# Designing an antibody Fv against a MafI family immunity protein

The target, a MafI family immunity protein from Candidatus Saccharibacteria: MSLTKAIQDYIDKSPYLTNIDVELATMFNDVGEWAVALEHICTILAANGCVLSSQEMAELESLIDKTKKIEYEDFDDAFLNAVKEVSNIHSSRTSV

The starting antibody Fv: VH: QVQLVESGGGLVKPGGSLRLSCAASGFIVIYRPMTWIRQAPGQGLEWVSYISRGDDETYYADSVKGRFTISRDNAKNSLFLQMNSLRVEDTAVYYCARRYSRITLDVWGQGTTVTVSS VL: DIQMTQSPSSLSASVGDRVTITCRASQSIRRFLNWYQQKPGKAPKLLIYAAVISGSGVPSRFSGSGSGTDFTLTISSLQPEDFATYYCQQINSEYMLTFGQGTRLEIK

Here is the predicted structure of the unmutated complex.
């Protein structure tokens, strides 16, 4: 399965994204800007305090890892911080 | 801190050559697409050239194609623009810029001035 | 070939005013439009990308709207430091960038 299709499937399944965020992420993904699409998704999830299921988090982490391997890109601080915040929100839901 | 610093501008006669440099700090230049943009005195912004991340695919505006060459040197973490057969209309401030993506320029240098006149 | 046309070419406004600047593409570019601010003697700075997304550190008074061919940059309450020239920009192909001709904003 192509990275574009895998990212699009994640976008389409998400219950957290508004219609404009789906449009923006899809637009970036359509032109092969996978890191930009994932950054937008993570930024929205973090800003809204979304609590991902373990499966949703694992799928997101897999897409991020695949993108890093294909692009060999150093992700900028904004993207890395958004990913960390999403992960922290997910982890904290199991404590109290 | 992410920064781009251009150098190598100057005064040159028509038909001459100049080599512009753009030193990057705070990121690795081969991992990002990079671009040259120019601005003639009192004019707007004009795209000049593009180099892809990693594999050095290069593209040029029609106005400079065949005369300008974009390149980079990983050991120096630097971007270059070799400008040959310069014309008066090439007179401009030249900016190097980092592409966040194919659609945005998130970091710009301060610019270096090229003046082509007899 | 996609042409980008900004209007107005220049305008004057007072501190506190709401200012709008428009950019029109000769054919649809979806939301692939960016806005840049350039102060005299300085390099341009990214304000808005993908028509609506704010760049890093950009004050909330700056917002973008539009899709397709008609796009607007809005400054909700003009500040003295907003004196600048504003450019729209789009990507015609994977690598090529096309800028509008610019809108010079002067503060009364």
């Amino acid at each position: 399965m192509s990275l574009t299709k895998a990212i699009q499937d994640y976008i389409d399944k998400s219950p957290y994204l508004t219609n404009i965020d789906v449009e923006l992420a899809t637009m970036f993904n359509d032109v092969g800007e996978w890191a930009v699409a994932l950054e937008h998704i993570c930024t929205i999830l973090a800003a809204n305090g979304c609590v991902l299921s373990s499966q949703e988090m694992a799928e997101l982490e897999s897409l991020i890892d695949k993108t890093k391997k294909i692009e060999y890109e150093d992700f900028d601080d904004a993207f890395l911080n958004a990913v960390k915040e999403v992960s922290n929100i997910h982890s904290s839901r199991t404590s109290v | 801190q992410v920064q781009l610093v251009e150098s190598g501008g100057g005064l040159v006669k028509p038909g001459g050559s100049l080599r512009l440099s753009c030193a990057a700090s705070g990121f690795i230049v081969i991992y990002r697409p990079m671009t040259w943009i120019r601005q003639a005195p009192g004019q707007g912004l004009e795209w000049v050239s593009y180099i892809s991340r990693g594999d050095d695919e290069t593209y040029y505006a029609d106005s400079v194609k065949g005369r300008f060459t974009i390149s980079r040197d990983n050991a120096k973490n630097s971007l270059f623009l070799q400008m040959n057969s310069l014309r008066v209309e090439d007179t401009a401030v030249y900016y190097c810029a980092r592409r966040y993506s194919r659609i945005t320029l998130d970091v710009w240098g301060q610019g270096t001035t090229v003046t082509v006149s007899s | 070939d996609i042409q980008m046309t900004q209007s107005p070419s220049s305008l004057s406004a007072s501190v506190g005013d709401r200012v709008t600047i428009t950019c029109r593409a000769s054919q649809s570019i979806r939301r692939f439009l960016n806005w840049y601010q350039q102060k005299p003697g300085k390099a341009p700075k990214l304000l808005i990308y993908a028509a609506v997304i704010s760049g890093s550190g950009v004050p909330s008074r700056f917002s973008g709207s539009g899709s397709g061919t008609d796009f607007t940059l809005t400054i909700s309450s003009l500040q003295p430091e907003d004196f600048a020239t504003y450019y729209c920009q789009q990507i015609n192909s994977e690598y090529m960038l096309t800028f509008g001709q610019g809108t010079r904003l002067e503060i009364k």

Antibody residues carry H: or L: for the heavy or light chain, and target residues have no prefix. Numbering is sequential along each chain.

The site includes a helical face where hydrophobic Ile20, Leu24, Met27, Phe28, Val31 and Val36 lie among acidic Glu23, Asp30 and Glu39. Loops contribute Glu33 and an acidic stretch from Glu71 to Asp76. All structures and effects on binding here are a prediction model's estimates, not measurements.

## H:Tyr100→Phe, L:Arg31→His, L:Phe32→Leu

Problem: How does this variant compare in affinity with the start, our initial working design?

Solution: It is predicted to fall far short. In CDR-H3, H:Tyr100 touches Val36 and hydrogen-bonds to Glu39. In CDR-L1, L:Arg31 forms a salt bridge with Glu23 while lying across Ile20, Leu24 and Met27, and L:Phe32 covers Met27 and Val31. The variant has no reliable pose, and no single mutation can be blamed.

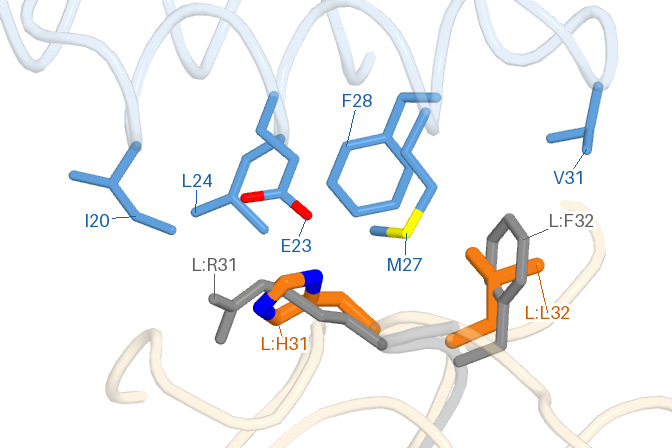
L:Arg31→His and L:Phe32→Leu near Glu23, Met27 and Val31, with old side chains gray, new ones orange and target residues blue. Throughout, dashed lines are the polar contacts of just the one model drawn; a bond that most other predictions lack is treated as absent in the text.

## L:Arg31→Phe, L:Phe32→Ile

Problem: Does this pair improve binding?

Solution: No, a large regression is predicted, with no dependable placement on the target. Phenylalanine cannot pair with Glu23's charge, and isoleucine lacks the ring that covers Met27 and Val31. Hydrophobicity alone seems insufficient here.

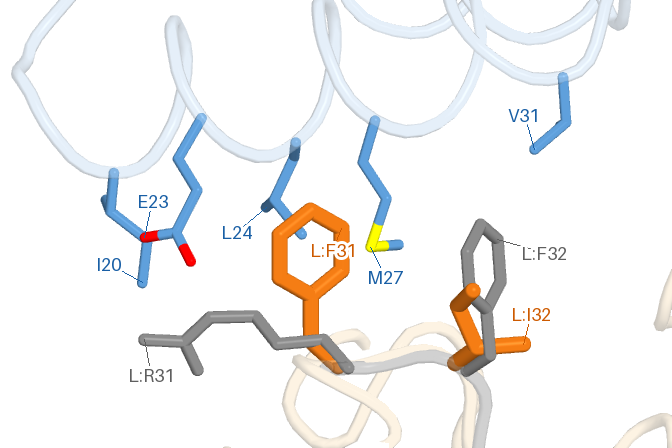
L:Arg31→Phe and L:Phe32→Ile, overlaid on the working design's pose near Glu23, Met27 and Val31.

## H:Arg53→Lys, H:Ser101→Ala

Problem: Can this variant out-bind the working design?

Solution: Yes, it is predicted to, and both mutations carry forward. In CDR-H2, H:Arg53 pairs with Glu71, whereas lysine also reaches Glu73. In CDR-H3, H:Ser101 rests against Glu33, whereas alanine meets Phe28 and Val36. Better charge pairing, added nonpolar contact or both may account for the gain.

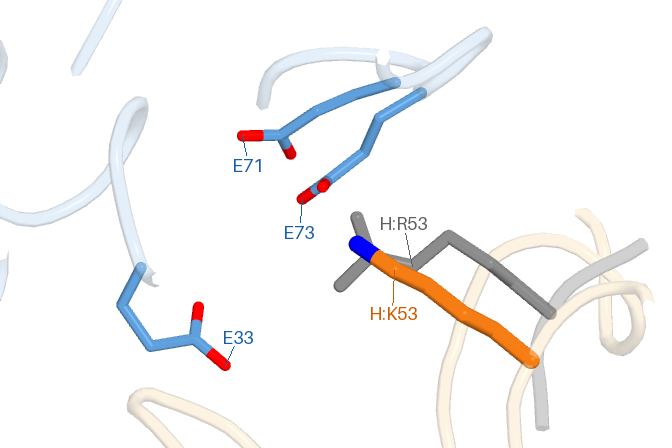
H:Arg53→Lys with Glu33, Glu71 and Glu73.

## H:Tyr31→Arg, L:Arg30→Tyr, L:Arg31→Tyr

Problem: How does affinity compare after these exchanges?

Solution: It is expected to fall far below the working design's. H:Tyr31 in CDR-H1 lies against Tyr72, Glu73 and Asp74, while L:Arg30 and L:Arg31 pair with Asp30 and Glu23 respectively. The variant's pose is uncertain, but removing both light-chain charges plausibly contributes.

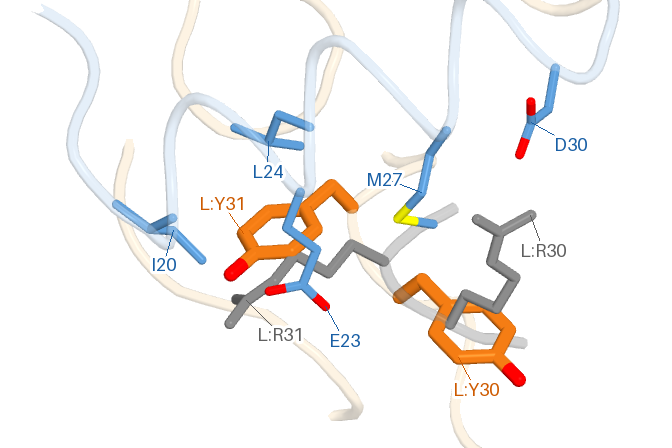
L:Arg30→Tyr and L:Arg31→Tyr near Glu23, Met27 and Asp30.

## H:Tyr31→Phe, H:Tyr100→Gln, L:Ala50→Arg

Problem: Is this variant an improvement in binding?

Solution: No, it is a large computed regression, without a trustworthy pose. H:Tyr31 loses its hydroxyl and H:Tyr100 loses the ring that meets Val36. L:Ala50 in CDR-L2 sits against Phe28, where a long, charged arginine may not fit. These effects cannot be separated.

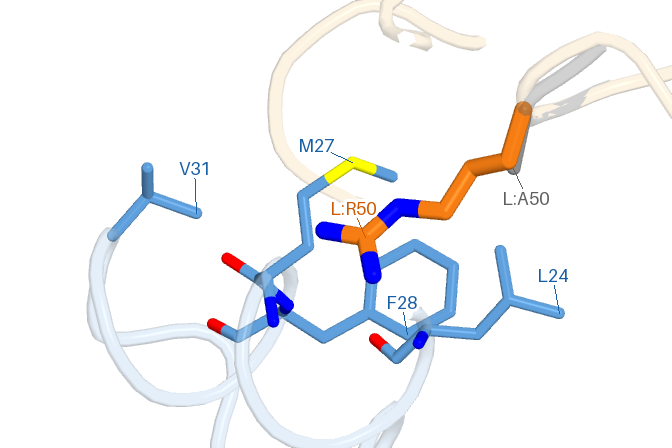
L:Ala50→Arg, overlaid on the working design's pose near Leu24, Met27 and Phe28.

## H:Arg102→Tyr, L:Arg31→Lys, L:Phe32→Leu

Problem: Can this combination bind more tightly than the working design?

Solution: No, it is predicted to fall far short, and no clear binding mode emerges. H:Arg102 in CDR-H3 hydrogen-bonds to the backbone of Val31 and, through its own backbone, to Glu33. Lysine preserves the charge of L:Arg31, but that is not enough when H:Arg102 and the L:Phe32 ring are also replaced.

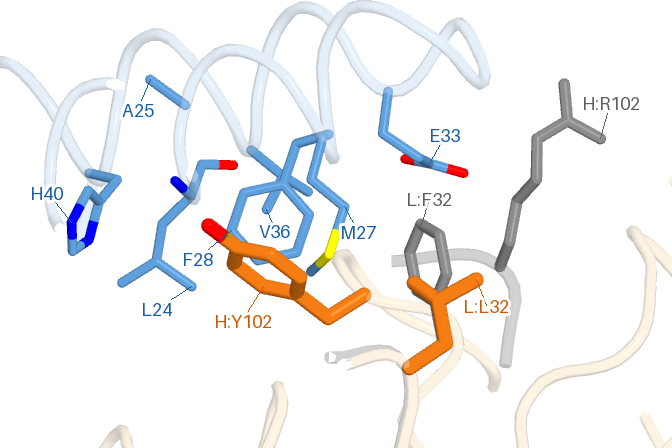
H:Arg102→Tyr and L:Phe32→Leu, overlaid on the working design's pose near Met27, Phe28 and Glu33.

## H:Tyr100→Lys

Problem: How does the lysine variant compare in affinity?

Solution: It is predicted to outperform the working design, and replaces it. Tyrosine's Val36 contact and hydrogen bond to Glu39 give way to salt bridges with Glu39 and Asp76. A flexible, positive side chain seems to suit the space between these acids. H:Arg32 also gains a salt bridge with Asp76, although the like-charged H:Asp106 now lies near that acid.

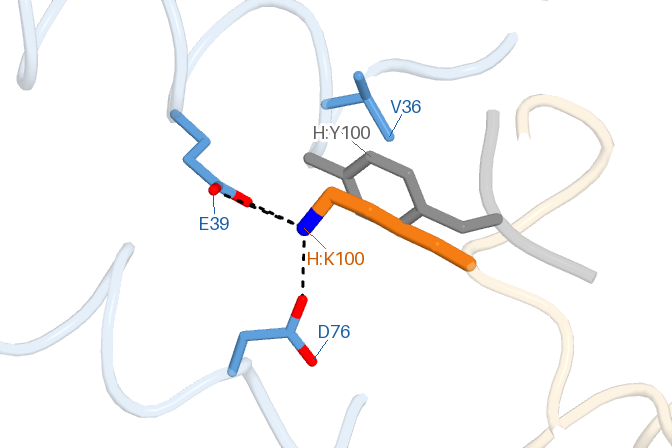
H:Tyr100→Lys with Val36, Glu39 and Asp76.

## H:Lys100→Tyr, H:Ala101→Asn, H:Ile103→Trp

Problem: Do these CDR-H3 mutations improve binding?

Solution: No, the prediction is a regression. Tyrosine hydrogen-bonds to Glu39 but gives up lysine's salt bridges, a likely cost given the previous variant. Asparagine touches Glu33, as H:Ala101 now does. Tryptophan keeps the Phe28 and Glu33 contacts of H:Ile103 while trading Val36 for Val31.

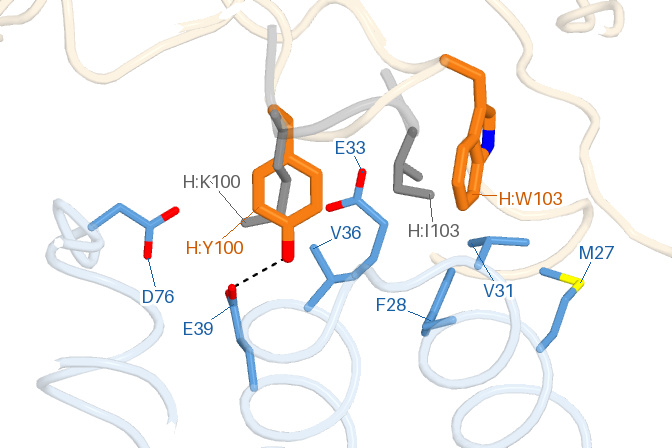
H:Lys100→Tyr and H:Ile103→Trp with Phe28, Val31, Glu39 and Asp76.

## H:Ile103→Thr

Problem: Can the threonine variant out-bind the working design?

Solution: No, they roughly tie in predicted binding, so isoleucine stays. Isoleucine contacts Phe28, Glu33 and Val36, whereas the smaller threonine only grazes Phe28. L:Phe32 and L:Tyr49 pick up contact with Phe28, which may compensate, although L:Ile53 leaves that ring and H:Arg102 loses its packing against Glu33.

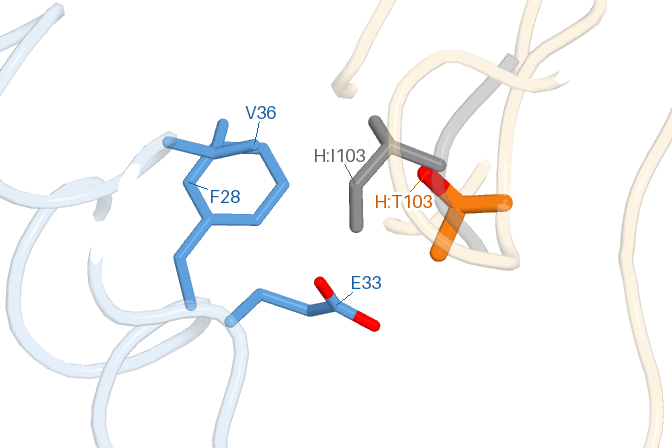
H:Ile103→Thr with Phe28, Glu33 and Val36.

## H:Asp56→Gly, H:Thr104→Asn, L:Ser93→Lys

Problem: How does this variant's affinity compare with the working design's?

Solution: It is modelled as higher, and all three mutations carry forward. These positions, in CDR-H2, CDR-H3 and CDR-L3, make no consistent target contact before or after, so direct contacts do not explain the gain. Elsewhere, H:Arg32 gains a salt bridge with Asp74. A more positive net charge may suit this acidic site.

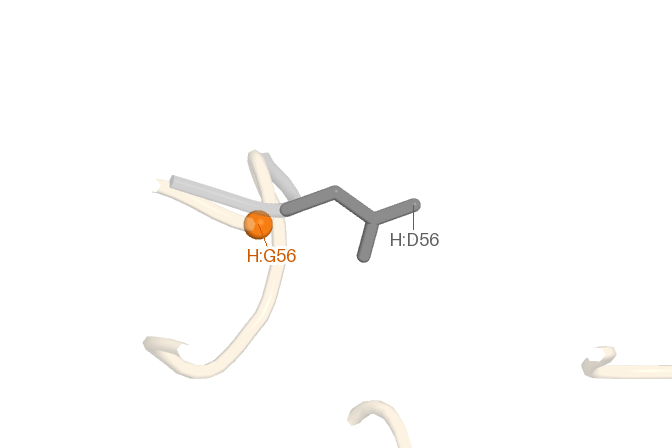
H:Asp56→Gly, with no target residue close enough to draw.

## H:Phe27→Leu, L:Tyr49→Phe, L:Ala50→Ser

Problem: Does this variant improve binding?

Solution: No, predicted binding weakens. Faint contacts disappear between H:Phe27 in CDR-H1 and Asp74, and between framework residue L:Tyr49 and Phe28. L:Ser50 still meets Phe28, but brings a polar hydroxyl to a nonpolar surface. H:Arg32 also loses its Asp76 salt bridge. Any of these could contribute.

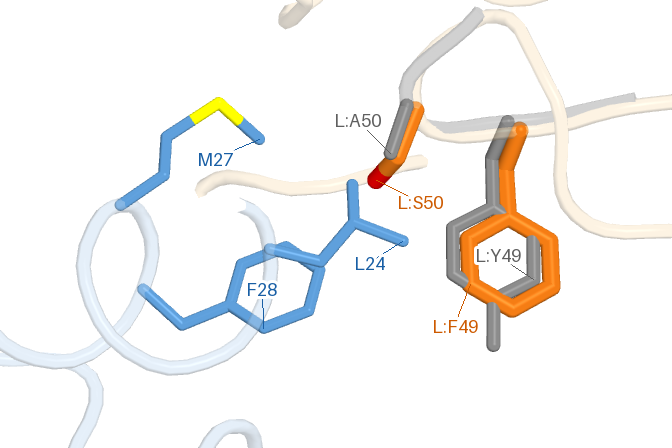
L:Tyr49→Phe and L:Ala50→Ser near Leu24, Met27 and Phe28.

## H:Lys100→Ser

Problem: Can the serine variant out-bind the working design?

Solution: No, it is predicted to fall far short. Serine loses the salt bridges with Glu39 and Asp76 and only brushes the latter. H:Arg32 lets go of the Asp74 backbone, and L:Ile53 of His40. Serine apparently offers neither lysine's charge nor tyrosine's reach to Glu39.

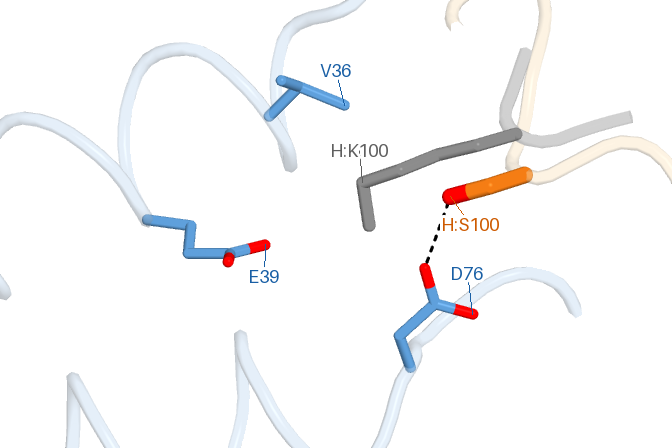
H:Lys100→Ser with Val36, Glu39 and Asp76.

## H:Tyr31→Leu, H:Ile103→Leu, L:Arg31→Tyr

Problem: How does this combination compare in affinity?

Solution: It is computed to fall short of the working design. H:Leu31 loses tyrosine's contacts with Tyr72 and Asp74, while H:Leu103 retains Phe28 and Val36. L:Tyr31 still lies along the helix, but offers Glu23 a hydrogen bond in place of a salt bridge. H:Arg32 loses its Asp74 salt bridge, and L:Ile53 its Phe28 contact. The cost may be spread over both chains.

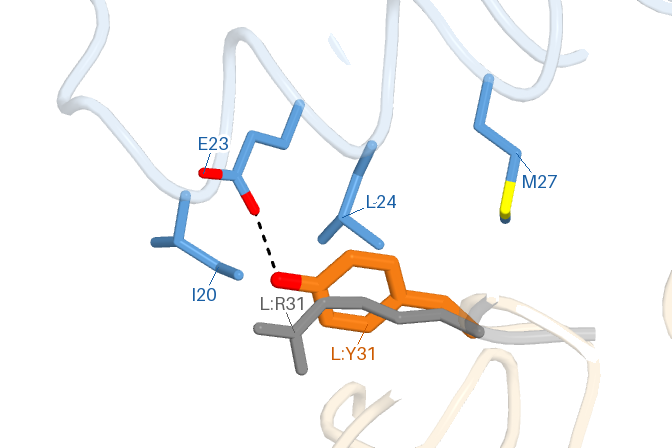
L:Arg31→Tyr with Ile20, Glu23, Leu24 and Met27.

## H:Ile30→Leu, H:Arg102→Asn, L:Tyr49→Phe

Problem: Do these mutations improve binding?

Solution: No, predicted binding is about the same, and the working design stays. H:Leu30 in CDR-H1 still meets Tyr72, and L:Phe49 still grazes Phe28. H:Asn102 keeps the packing and backbone hydrogen bond to Glu33 and adds a side-chain hydrogen bond, while H:Arg32 loses its bond to the Asp74 backbone. The charge of H:Arg102 seems dispensable in this setting.

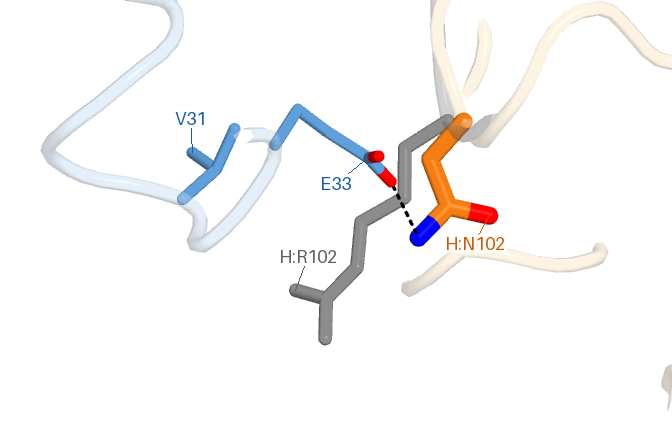
H:Arg102→Asn with Val31 and Glu33.

## H:Ala101→Asn

Problem: Can the asparagine variant bind more tightly?

Solution: No, it is expected to fall short. Asparagine keeps alanine's Glu33 contact and adds Val36, and L:Arg31 gains Leu24. However, H:Ile103 loses Val36, and H:Arg32 loses its Asp76 salt bridge and its bond to the Asp74 backbone. The larger side chain may unsettle its neighbours.

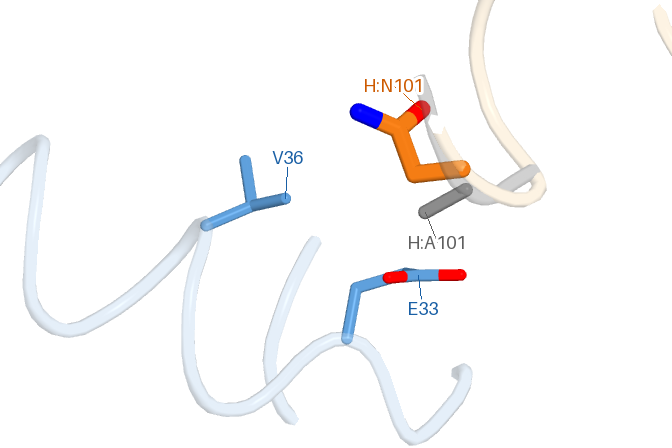
H:Ala101→Asn with Glu33 and Val36.

## H:Arg98→Asp, H:Ile103→Val

Problem: Is this pair an improvement in binding?

Solution: No, it is a modelled regression. Valine preserves the contacts with Phe28 and Val36. Aspartate removes the salt bridge between H:Arg98 in CDR-H3 and Asp76, and H:Arg32 loses its links to Asp76 and the Asp74 backbone. Charge reversal beside an acidic loop is the likelier cause, though it is not tested alone.

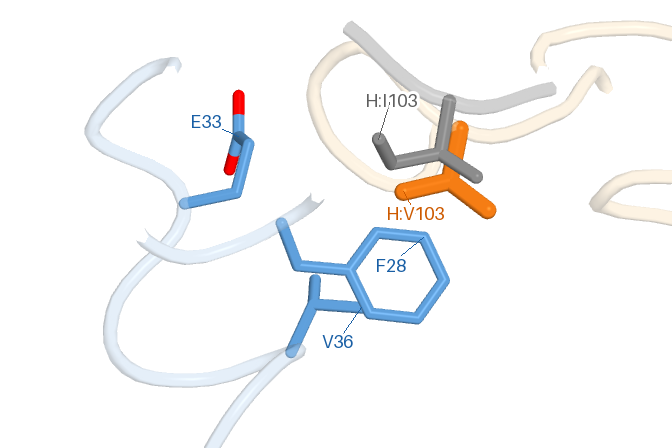
H:Ile103→Val with Phe28, Glu33 and Val36.

## L:Phe32→Pro

Problem: Can the proline variant out-bind the working design?

Solution: No, its predicted binding is far worse, and it cannot be placed reliably. Proline removes the ring covering Met27 and Val31 and constrains the backbone. Lost packing, a distorted CDR-L1 or both could be responsible.

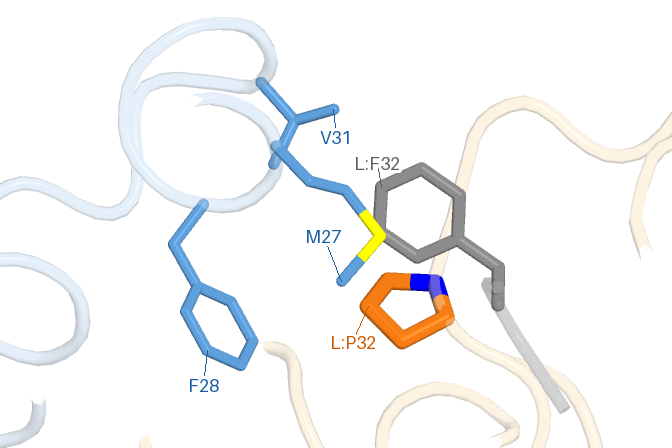
L:Phe32→Pro with Met27, Phe28 and Val31.

## The final design

The best design overall: VH: QVQLVESGGGLVKPGGSLRLSCAASGFIVIYRPMTWIRQAPGQGLEWVSYISKGDGETYYADSVKGRFTISRDNAKNSLFLQMNSLRVEDTAVYYCARRKARINLDVWGQGTTVTVSS VL: DIQMTQSPSSLSASVGDRVTITCRASQSIRRFLNWYQQKPGKAPKLLIYAAVISGSGVPSRFSGSGSGTDFTLTISSLQPEDFATYYCQQINKEYMLTFGQGTRLEIK

It carries H:Arg53→Lys, H:Asp56→Gly, H:Tyr100→Lys, H:Ser101→Ala, H:Thr104→Asn and L:Ser93→Lys. It is predicted to bind far better than the start, with a confidently modelled interface.

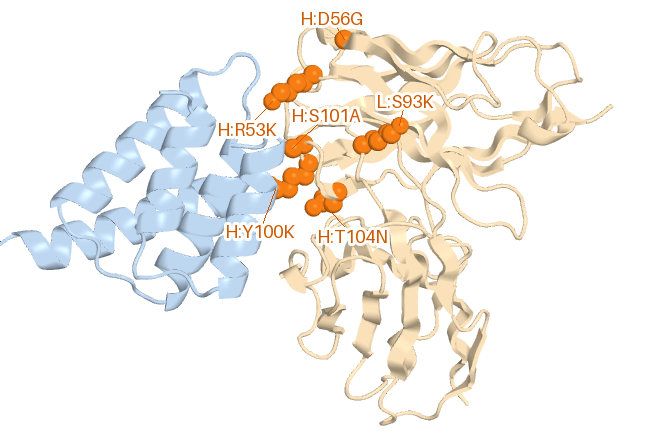
The final complex, with the target pale blue, the antibody pale orange and side chains that differ from the start as orange spheres.

## What this target wants from a binder

The predictions favor positive side chains facing the target's acids. The clearest case is H:Lys100, between Glu39 and Asp76. In the final model, H:Arg98 also pairs with Asp76, H:Arg32 with Asp74 and Asp76, H:Lys53 with Glu73, L:Arg30 with Asp30, and L:Arg31 with Glu23.

They also favor nonpolar cover for the helical face: L:Phe32 over Met27 and Val31, with L:Ala50, L:Val52 and L:Ile53 around Leu24 and Phe28. On the loop, H:Ile30 and H:Tyr31 meet Tyr72. H:101 does best small, whereas H:103 tolerates threonine and H:102 appears to accept asparagine, which keeps the backbone bond to Glu33.

The predictions argue against serine at H:100, asparagine at H:101 and proline at L:32, each tested alone. Replacing L:Arg31, H:Tyr31 or L:Ala50, or making H:98 acidic, also looks risky, though that evidence comes only from combined mutations.